Our target was a glyoxalase/bleomycin resistance/extradiol dioxygenase family protein from Oxalobacteraceae: MNQQIIVNMSVKDLGKSKAFFSALGYTFNQAFSNEQAALLVIAENSINAMLMTESFFKSFHSKQITNAREAIEMWVCLTCESREEVDSLMTKAVSAGATALGEPEDYGFMYAQGFEDLDGHSWQLHYMSGLPG

Our starting design was a three-helix minibinder of 76 residues: SRAQASANFRLNLVIHSQEVLLAIQRGEKLDPEGVLDQFRQMVRVHSRKMGGRVSRRDRAVYREQVRLVREMLAAA

Predicted structure:
Amino acid sequence: MNQQIIVNMSVKDLGKSKAFFSALGYTFNQAFSNEQAALLVIAENSINAMLMTESFFKSFHSKQITNAREAIEMWVCLTCESREEVDSLMTKAVSAGATALGEPEDYGFMYAQGFEDLDGHSWQLHYMSGLPG
Amino acid sequence: SRAQASANFRLNLVIHSQEVLLAIQRGEKLDPEGVLDQFRQMVRVHSRKMGGRVSRRDRAVYREQVRLVREMLAAA
Repeated sequence: MNQQIIVNMSVKDLGKSKAFFSALGYTFNQAFSNEQAALLVIAENSINAMLMTESFFKSFHSKQITNAREAIEMWVCLTCESREEVDSLMTKAVSAGATALGEPEDYGFMYAQGFEDLDGHSWQLHYMSGLPG
Repeated sequence: SRAQASANFRLNLVIHSQEVLLAIQRGEKLDPEGVLDQFRQMVRVHSRKMGGRVSRRDRAVYREQVRLVREMLAAA
């Protein structure tokens, strides 16, 4: 099967969130973006996130939107090509307003660090040099 | 903080197990002892960071991930 994923996430300020992910070097698909939602491209034709205003996100259900700074439902974990890429993305994220989740963890074969974005959503970046074959 | 370091450690153990699973699903041949040594290395690094102490919660997650990975590698 050749499925793709679109993770729909609520954000408090769509303009600020777009600027944040653009600062990390990501792009948005303009054809699927407007004043209520913007399609963040994480991996072309594979992994995307639709960032929605809270009013738009809430319009699809009667439940309350969780406060991601107080409660956590999920992490988005992304692979990187090198330790340097992890550090570069972390620097860009923190400079753009993210909160680093502790210091980098370096196990030799694995290097990882996480951040909370502007809305408190959890992200983790890691590089692995390989698995023993 | 020490609490954050432990939380990161637990998450990274799970991520390592997930990467092993994904490699097996891609058909990669893995060395089981080498993979288990990677888990031991993670504990050693964490233990040094924590002054030689690995919490009960951290150790429980470690044991669970190692057990799961052993099963995955045996079935592969």

The site combined strand residues of the target, including Met110, Gln124, His126 and Met128, with loops carrying Trp75, Leu101 to Phe109, and Ser129 to Gly133. The binder's first helix lay across the strands, its second met the target's Tyr107 and Phe109, and the loop between them touched the target's tail. Every structure and binding outcome here was computed, and none was measured. A script made each mutant from the working design, meaning the best one so far.

Upon H16F/R67A, the complex was predicted to form about as readily, so the starting design stayed. On the first helix, His16 had rested against the target's Phe109. The larger, nonpolar Phe16 also reached Met128 and Leu131, although the binder's Val20 lost its contact with Leu131. Position 67, on the third helix, had no steady partner before or after.

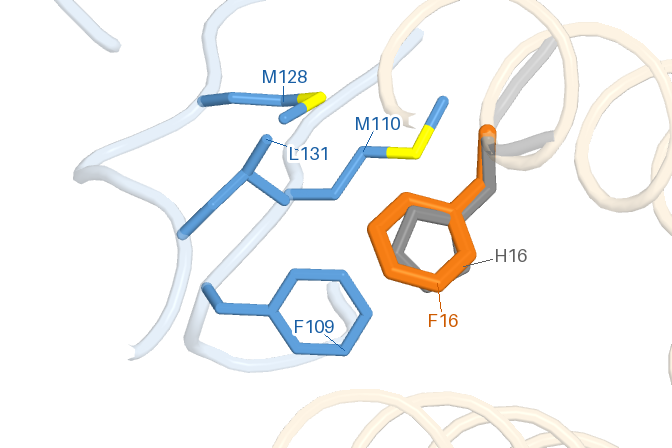
H16F beside target Phe109, Met128 and Leu131, with the old side chain gray, the new one orange and target residues blue. In every panel, a dashed line is a polar contact in that particular model; some don't hold up in repeat predictions, and the text doesn't count them.

The A23N/D31L/V45I mutant was the weaker predicted binder and was dropped. Asn23 leaned more firmly on the target's Leu131 than alanine had. In the binder's loop, Leu31 kept the backbone hydrogen bond to target Pro132, and on the second helix Ile45 still met target Tyr107. These contacts did not explain the decline.

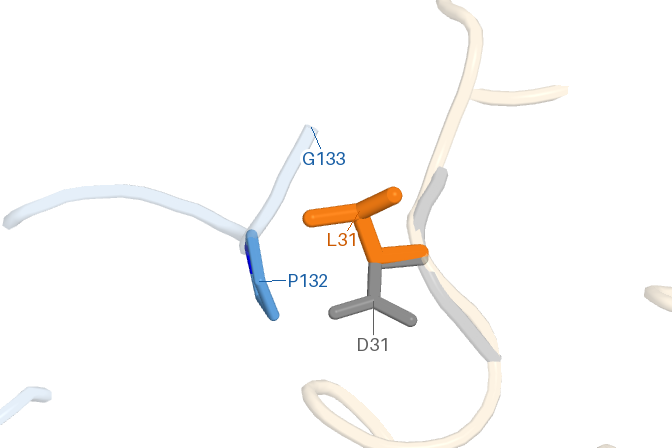
D31L with target Pro132 and Gly133.

With Q4Y/A5R/H16I, all on the first helix, modelled recognition of the target deteriorated. Tyr4 added target Gly102 to the existing Leu101 contact, Arg5 only grazed Glu105 as alanine had, and Ile16 reached beyond Phe109 to Met110 and Met128. Meanwhile, the binder's Ile15 lost target Gln124. The new side chains may have shifted the helix, and we kept none of them.

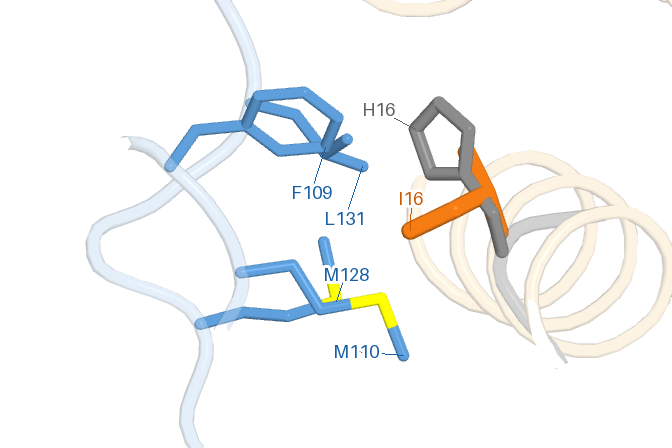
H16I among target Phe109, Met110, Met128 and Leu131.

F9Y/V20Q left the binder's predicted hold looser. Position 9 only brushed the target's Tyr107 with either ring. Val20 had sat against target Leu131, whereas the polar Gln20 merely skimmed Met128, and the binder's Gln38 lost its hydrogen bond to the Gly130 backbone. A poorer fit to the target's tail was one plausible reason.

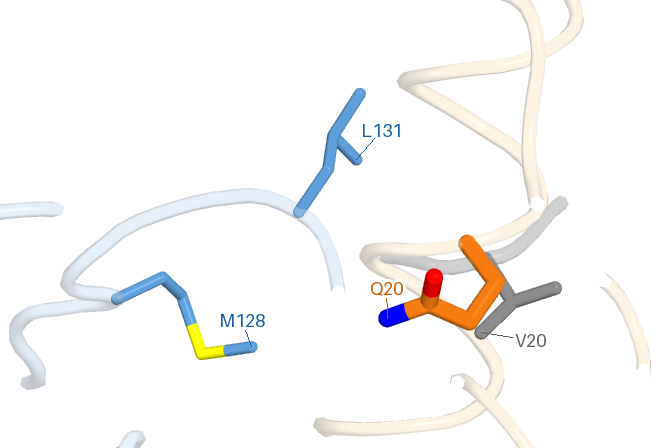
V20Q near target Met128 and Leu131.

Computed binding after L11I/Q41N/K49E was worse than that of the working design. On the second helix, Lys49 had formed a salt bridge with the target's Glu105, and Glu49 put two negative charges together instead. Ile11 kept target Gln124 but lost Trp75. Either change could have outweighed the new hydrogen bond from Asn41 to the backbone of target Tyr107.

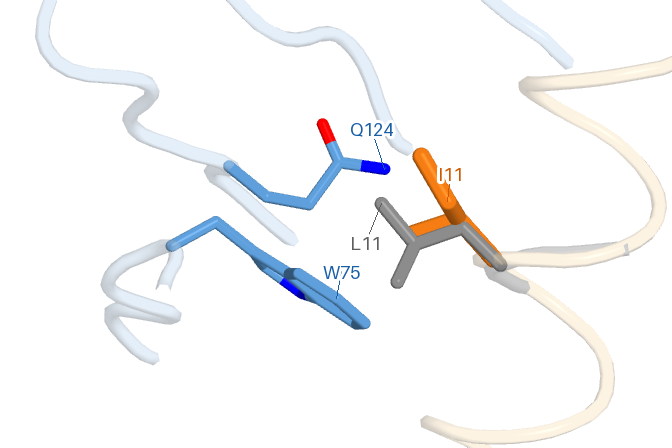
L11I alongside target Trp75 and Gln124.

Predicted affinity after N8D/E19L/V45I stood far below that of the working design. The binder could not be placed reliably, so we had only the old contacts to go on. Asp8 would bring a negative charge near the target's Glu105, and Leu19 could not make the hydrogen bond that Glu19 had made to target His126. V45I, beside target Tyr107, had already appeared in a milder decline, which suggested that it was not the whole cause.

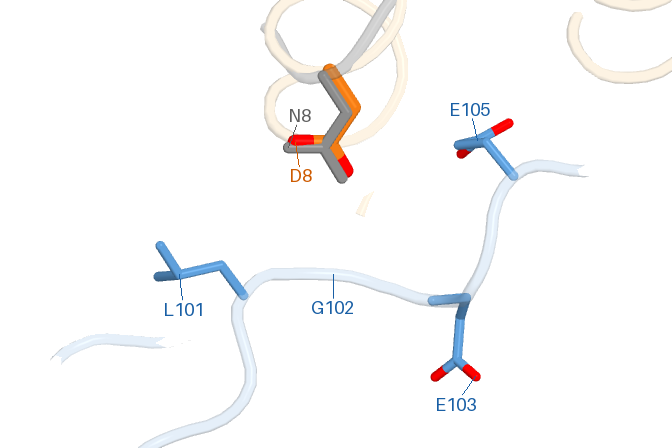
N8D with target Leu101, Gly102, Glu103 and Glu105.

Upon H16F/L21A/Q38R, the complex was predicted to form more readily, and this became the working design. Phe16 again spanned the target's Phe109, Met128 and Leu131, a hydrophobic patch suited to an aromatic ring. Arg38 preserved the glutamine's contacts with target Phe109, Pro132 and the Gly130 backbone, while position 21 stayed out of the interface. The binder's Gln41 also engaged Phe109 and the Tyr107 backbone. Since H16F had brought no gain alongside R67A, the credit belonged to the combination.

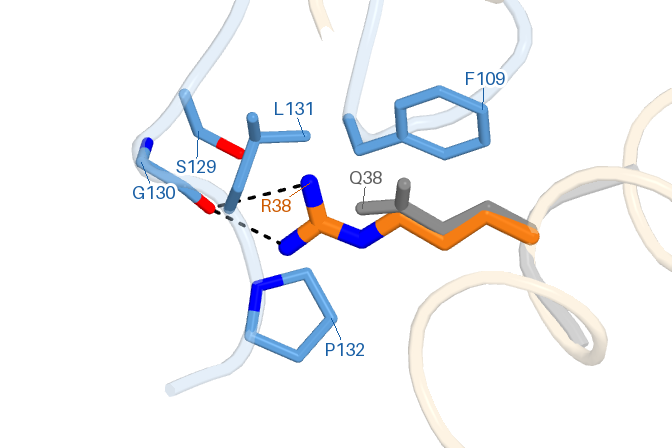
Q38R beside target Phe109 and the stretch from Ser129 to Pro132.

Built on that design, the F9I/A23Q/M42S mutant was a far weaker predicted binder. On the second helix, Met42 had covered the target's Tyr107 and Phe109, but the small, polar Ser42 reached only Tyr107. The binder's Gln41 also lost Phe109, and its Glu19 lost the hydrogen bond to His126. Closer contacts from Ile9 to target Tyr107 and from Gln23 to target Leu131 apparently could not compensate.

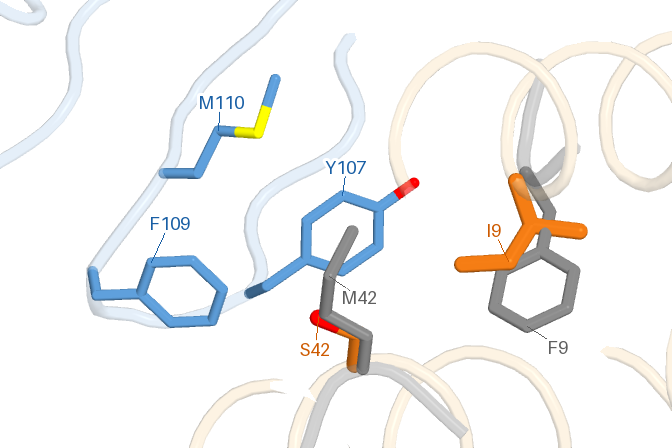
M42S and F9I with target Tyr107, Phe109 and Met110.

When I15M/V45L was made, modelled recognition deteriorated. Midway along the first helix, Ile15 had nestled among the target's Cys77, Met110, Gln124 and His126, and Met15 retained only Cys77. Leu45 met target Tyr107 as valine had. The lost strand packing was a possible cause, though the two substitutions were not separated.

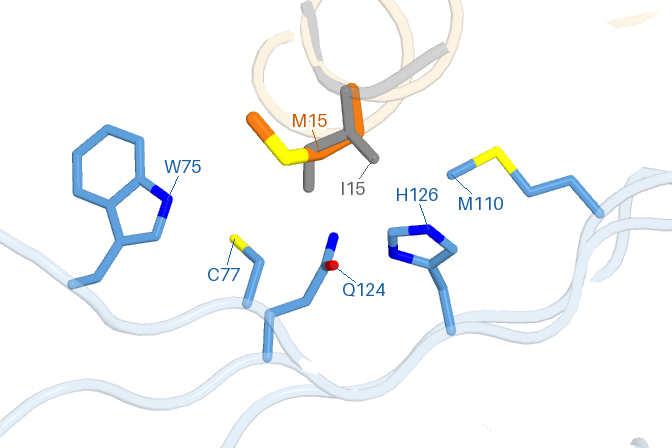
I15M among target Trp75, Cys77, Met110, Gln124 and His126.

F9L/D31N left the predicted hold about as it was, and was not carried forward. Leu9 made fuller contact with the target's Tyr107 than phenylalanine had. Asn31 kept the aspartate's contacts with target Pro132 and Gly133. The hydrogen bond there joined two backbones, which may be why the charge seemed dispensable.

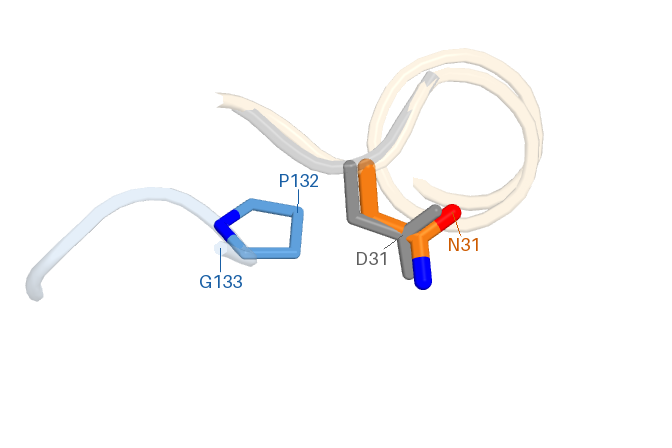
D31N next to target Pro132 and Gly133.

Computed binding after N8K/F16Y/K29Q was worse than that of the working design. Lys8 added a salt bridge to the target's Glu105 and a hydrogen bond to the Glu103 backbone, while Tyr16 and the loop's Gln29 behaved like their predecessors. However, the binder's Gln4 lost target Leu101, and its Asn12 and Ile15 both lost contacts with Gln124. Accommodating the longer lysine may have disturbed the rest of the helix.

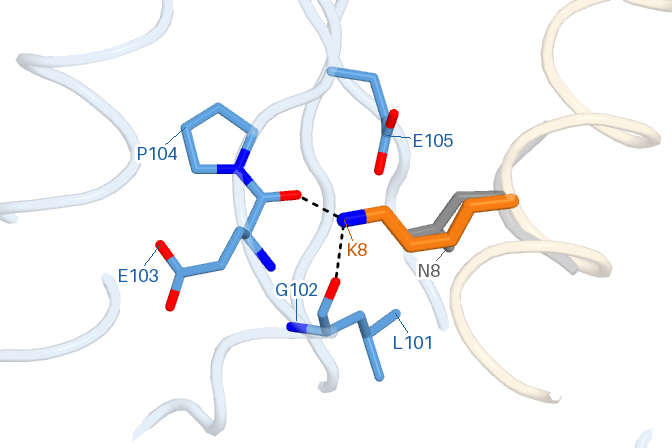
N8K beside the target loop from Leu101 to Glu105.

Predicted affinity after N12Y/G34L/K49F stood below that of the working design. Asn12 had hydrogen-bonded to the target's Tyr107 and Gln124; the bulky Tyr12 touched more surface but kept only the bond to Gln124. Leu34 settled on target Pro132 as the binder's Asp31 lost its packing there. Phe49 gave up the salt bridge to target Glu105 and found no steady partner. Added bulk seemed a poor exchange for those polar links.

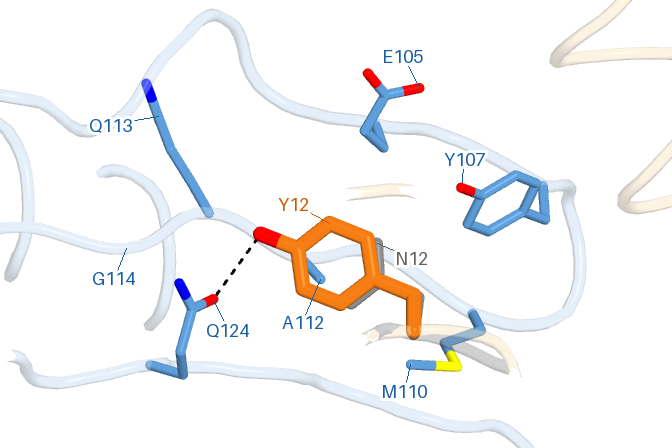
N12Y among target Glu105, Tyr107, Met110, Ala112 and Gln124.

Upon D31V/M42R, the complex was predicted to form far less readily. No trustworthy arrangement emerged, so the reasons remained guesses. Arg42 would put a charge where methionine had fitted against the target's Tyr107 and Phe109, and the branched Val31 might have strained the loop that bonded to target Pro132.

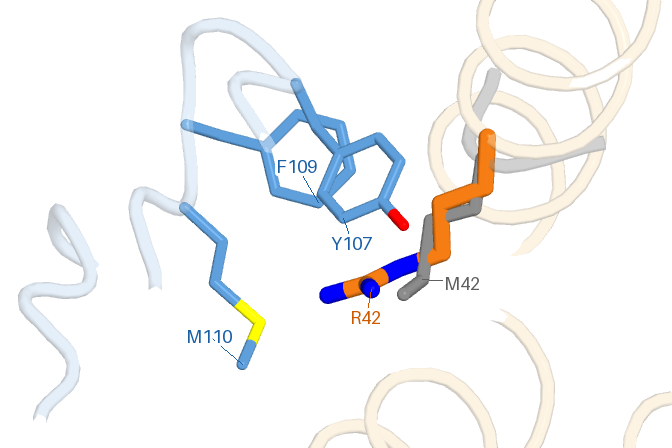
M42R with target Tyr107, Phe109 and Met110.

The I15K/F16Y mutant was predicted to be neither clearly stronger nor weaker, so the working design stood. Lys15 kept the target's Cys77 and His126 while losing Met110 and Gln124, perhaps using its long aliphatic stem in place of isoleucine. Tyr16 covered the same patch as phenylalanine. Fewer contacts at position 15 thus did not always carry a cost, a reason for caution about blaming Met15 earlier.

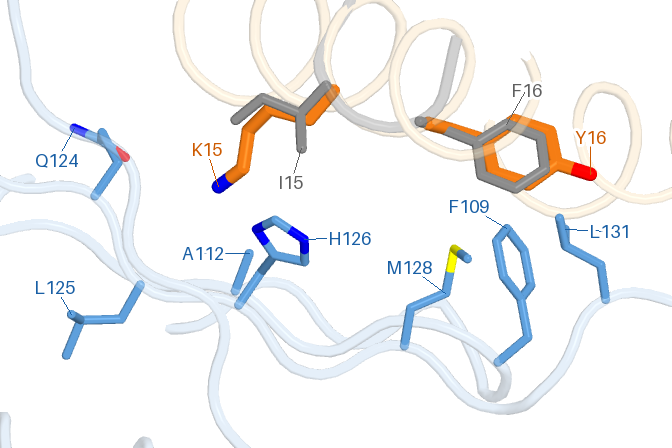
I15K and F16Y with target Phe109, Gln124, His126, Met128 and Leu131.

With L11N/V20N/M42F, modelled recognition deteriorated sharply. Leu11 had rested on the target's Trp75, and Asn11 replaced that nonpolar contact with hydrogen bonds to Trp75 and Gln124, which may not have repaid the cost of shedding water. Phe42 reached target Met110 as well as Tyr107 and Phe109, but the neighbouring Gln41 lost its bond to the Tyr107 backbone, possibly through crowding. Position 20 only grazed target Leu131 either way.

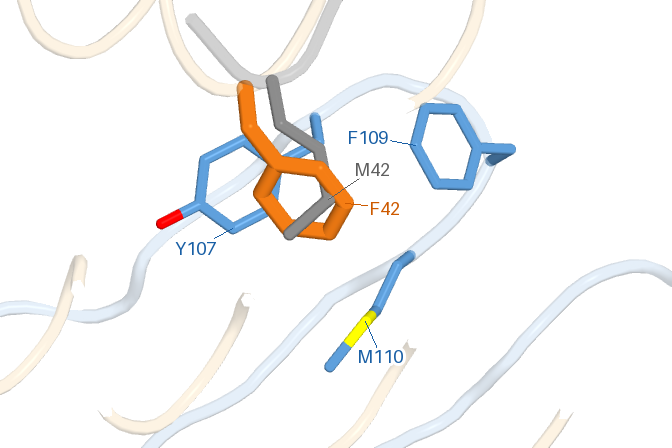
M42F beside target Tyr107, Phe109 and Met110.

F16N/I24L/R38Q left the predicted hold looser. The small, polar Asn16 kept the target's Phe109 but lost Met128 and Leu131. Gln38 made the same contacts as arginine, and position 24 had no steady partner. The binder's Gln41 also let go of target Tyr107 and Phe109. Undoing the contacts gained with H16F/L21A/Q38R probably accounted for the decline.

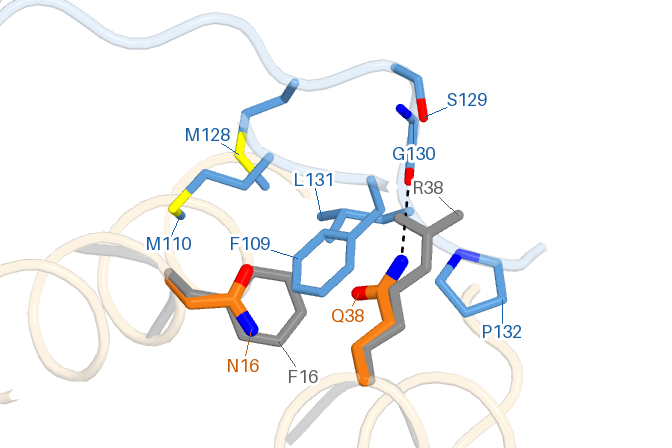
R38Q and F16N with target Phe109, Met110 and Met128 to Pro132.

Computed binding after E19Y/L22E was better than that of the working design, and both substitutions were kept. On the first helix, Tyr19 preserved the glutamate's hydrogen bond to the target's His126 and its contact with Met128, while also packing against His126. The binder's Arg38 gained target Leu131, although Ile15 lost Cys77 and Gln124, and Gln41 lost its bond to Tyr107. Position 22 had no steady contact before or after, making Tyr19 the likelier contributor, though it was never tried alone.

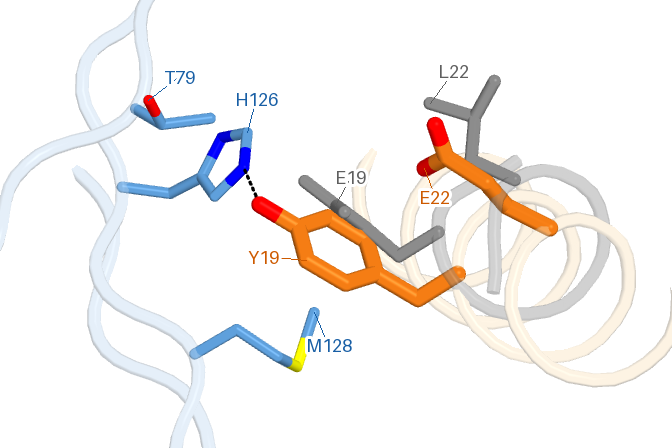
E19Y and L22E with target Thr79, His126 and Met128.

That mutant was the best overall. It carried H16F/E19Y/L21A/L22E/Q38R, had a confidently modelled interface, and was predicted to bind far better than the starting design.

Its sequence was: SRAQASANFRLNLVIFSQYVAEAIQRGEKLDPEGVLDRFRQMVRVHSRKMGGRVSRRDRAVYREQVRLVREMLAAA

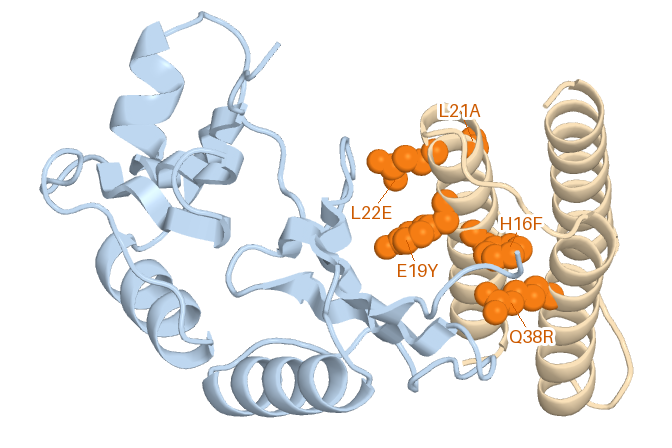
The final complex, with the target pale blue, the binder pale orange and the side chains that differ from the start as orange spheres.

So what did this target want from a binder? Along the first helix, the predictions favored leucine at 11 against the target's Trp75, an aromatic ring at 16 across Phe109, Met128 and Leu131, and tyrosine at 19 to both pack and hydrogen-bond with His126. They favored keeping compact asparagines at 8 and 12, which bonded to the target's Leu101 backbone and to Tyr107 and Gln124, respectively. Isoleucine served at 15, though lysine was tolerated alongside Tyr16.

Beyond that helix, the predictions favored aspartate or asparagine at 31, with its backbone bonded to target Pro132, and arginine at 38 against the target's tail. They also favored methionine at 42 across target Tyr107 and Phe109, valine at 45 beside Tyr107, and a positive charge at 49 opposite Glu105.

Because substitutions always came in groups, the things to avoid were inferences too: acidic residues near the target's Glu105, small polar residues at binder positions 11 or 16, replacements for Met42, and larger side chains at 8 or 12 that gained contacts at the expense of established hydrogen bonds.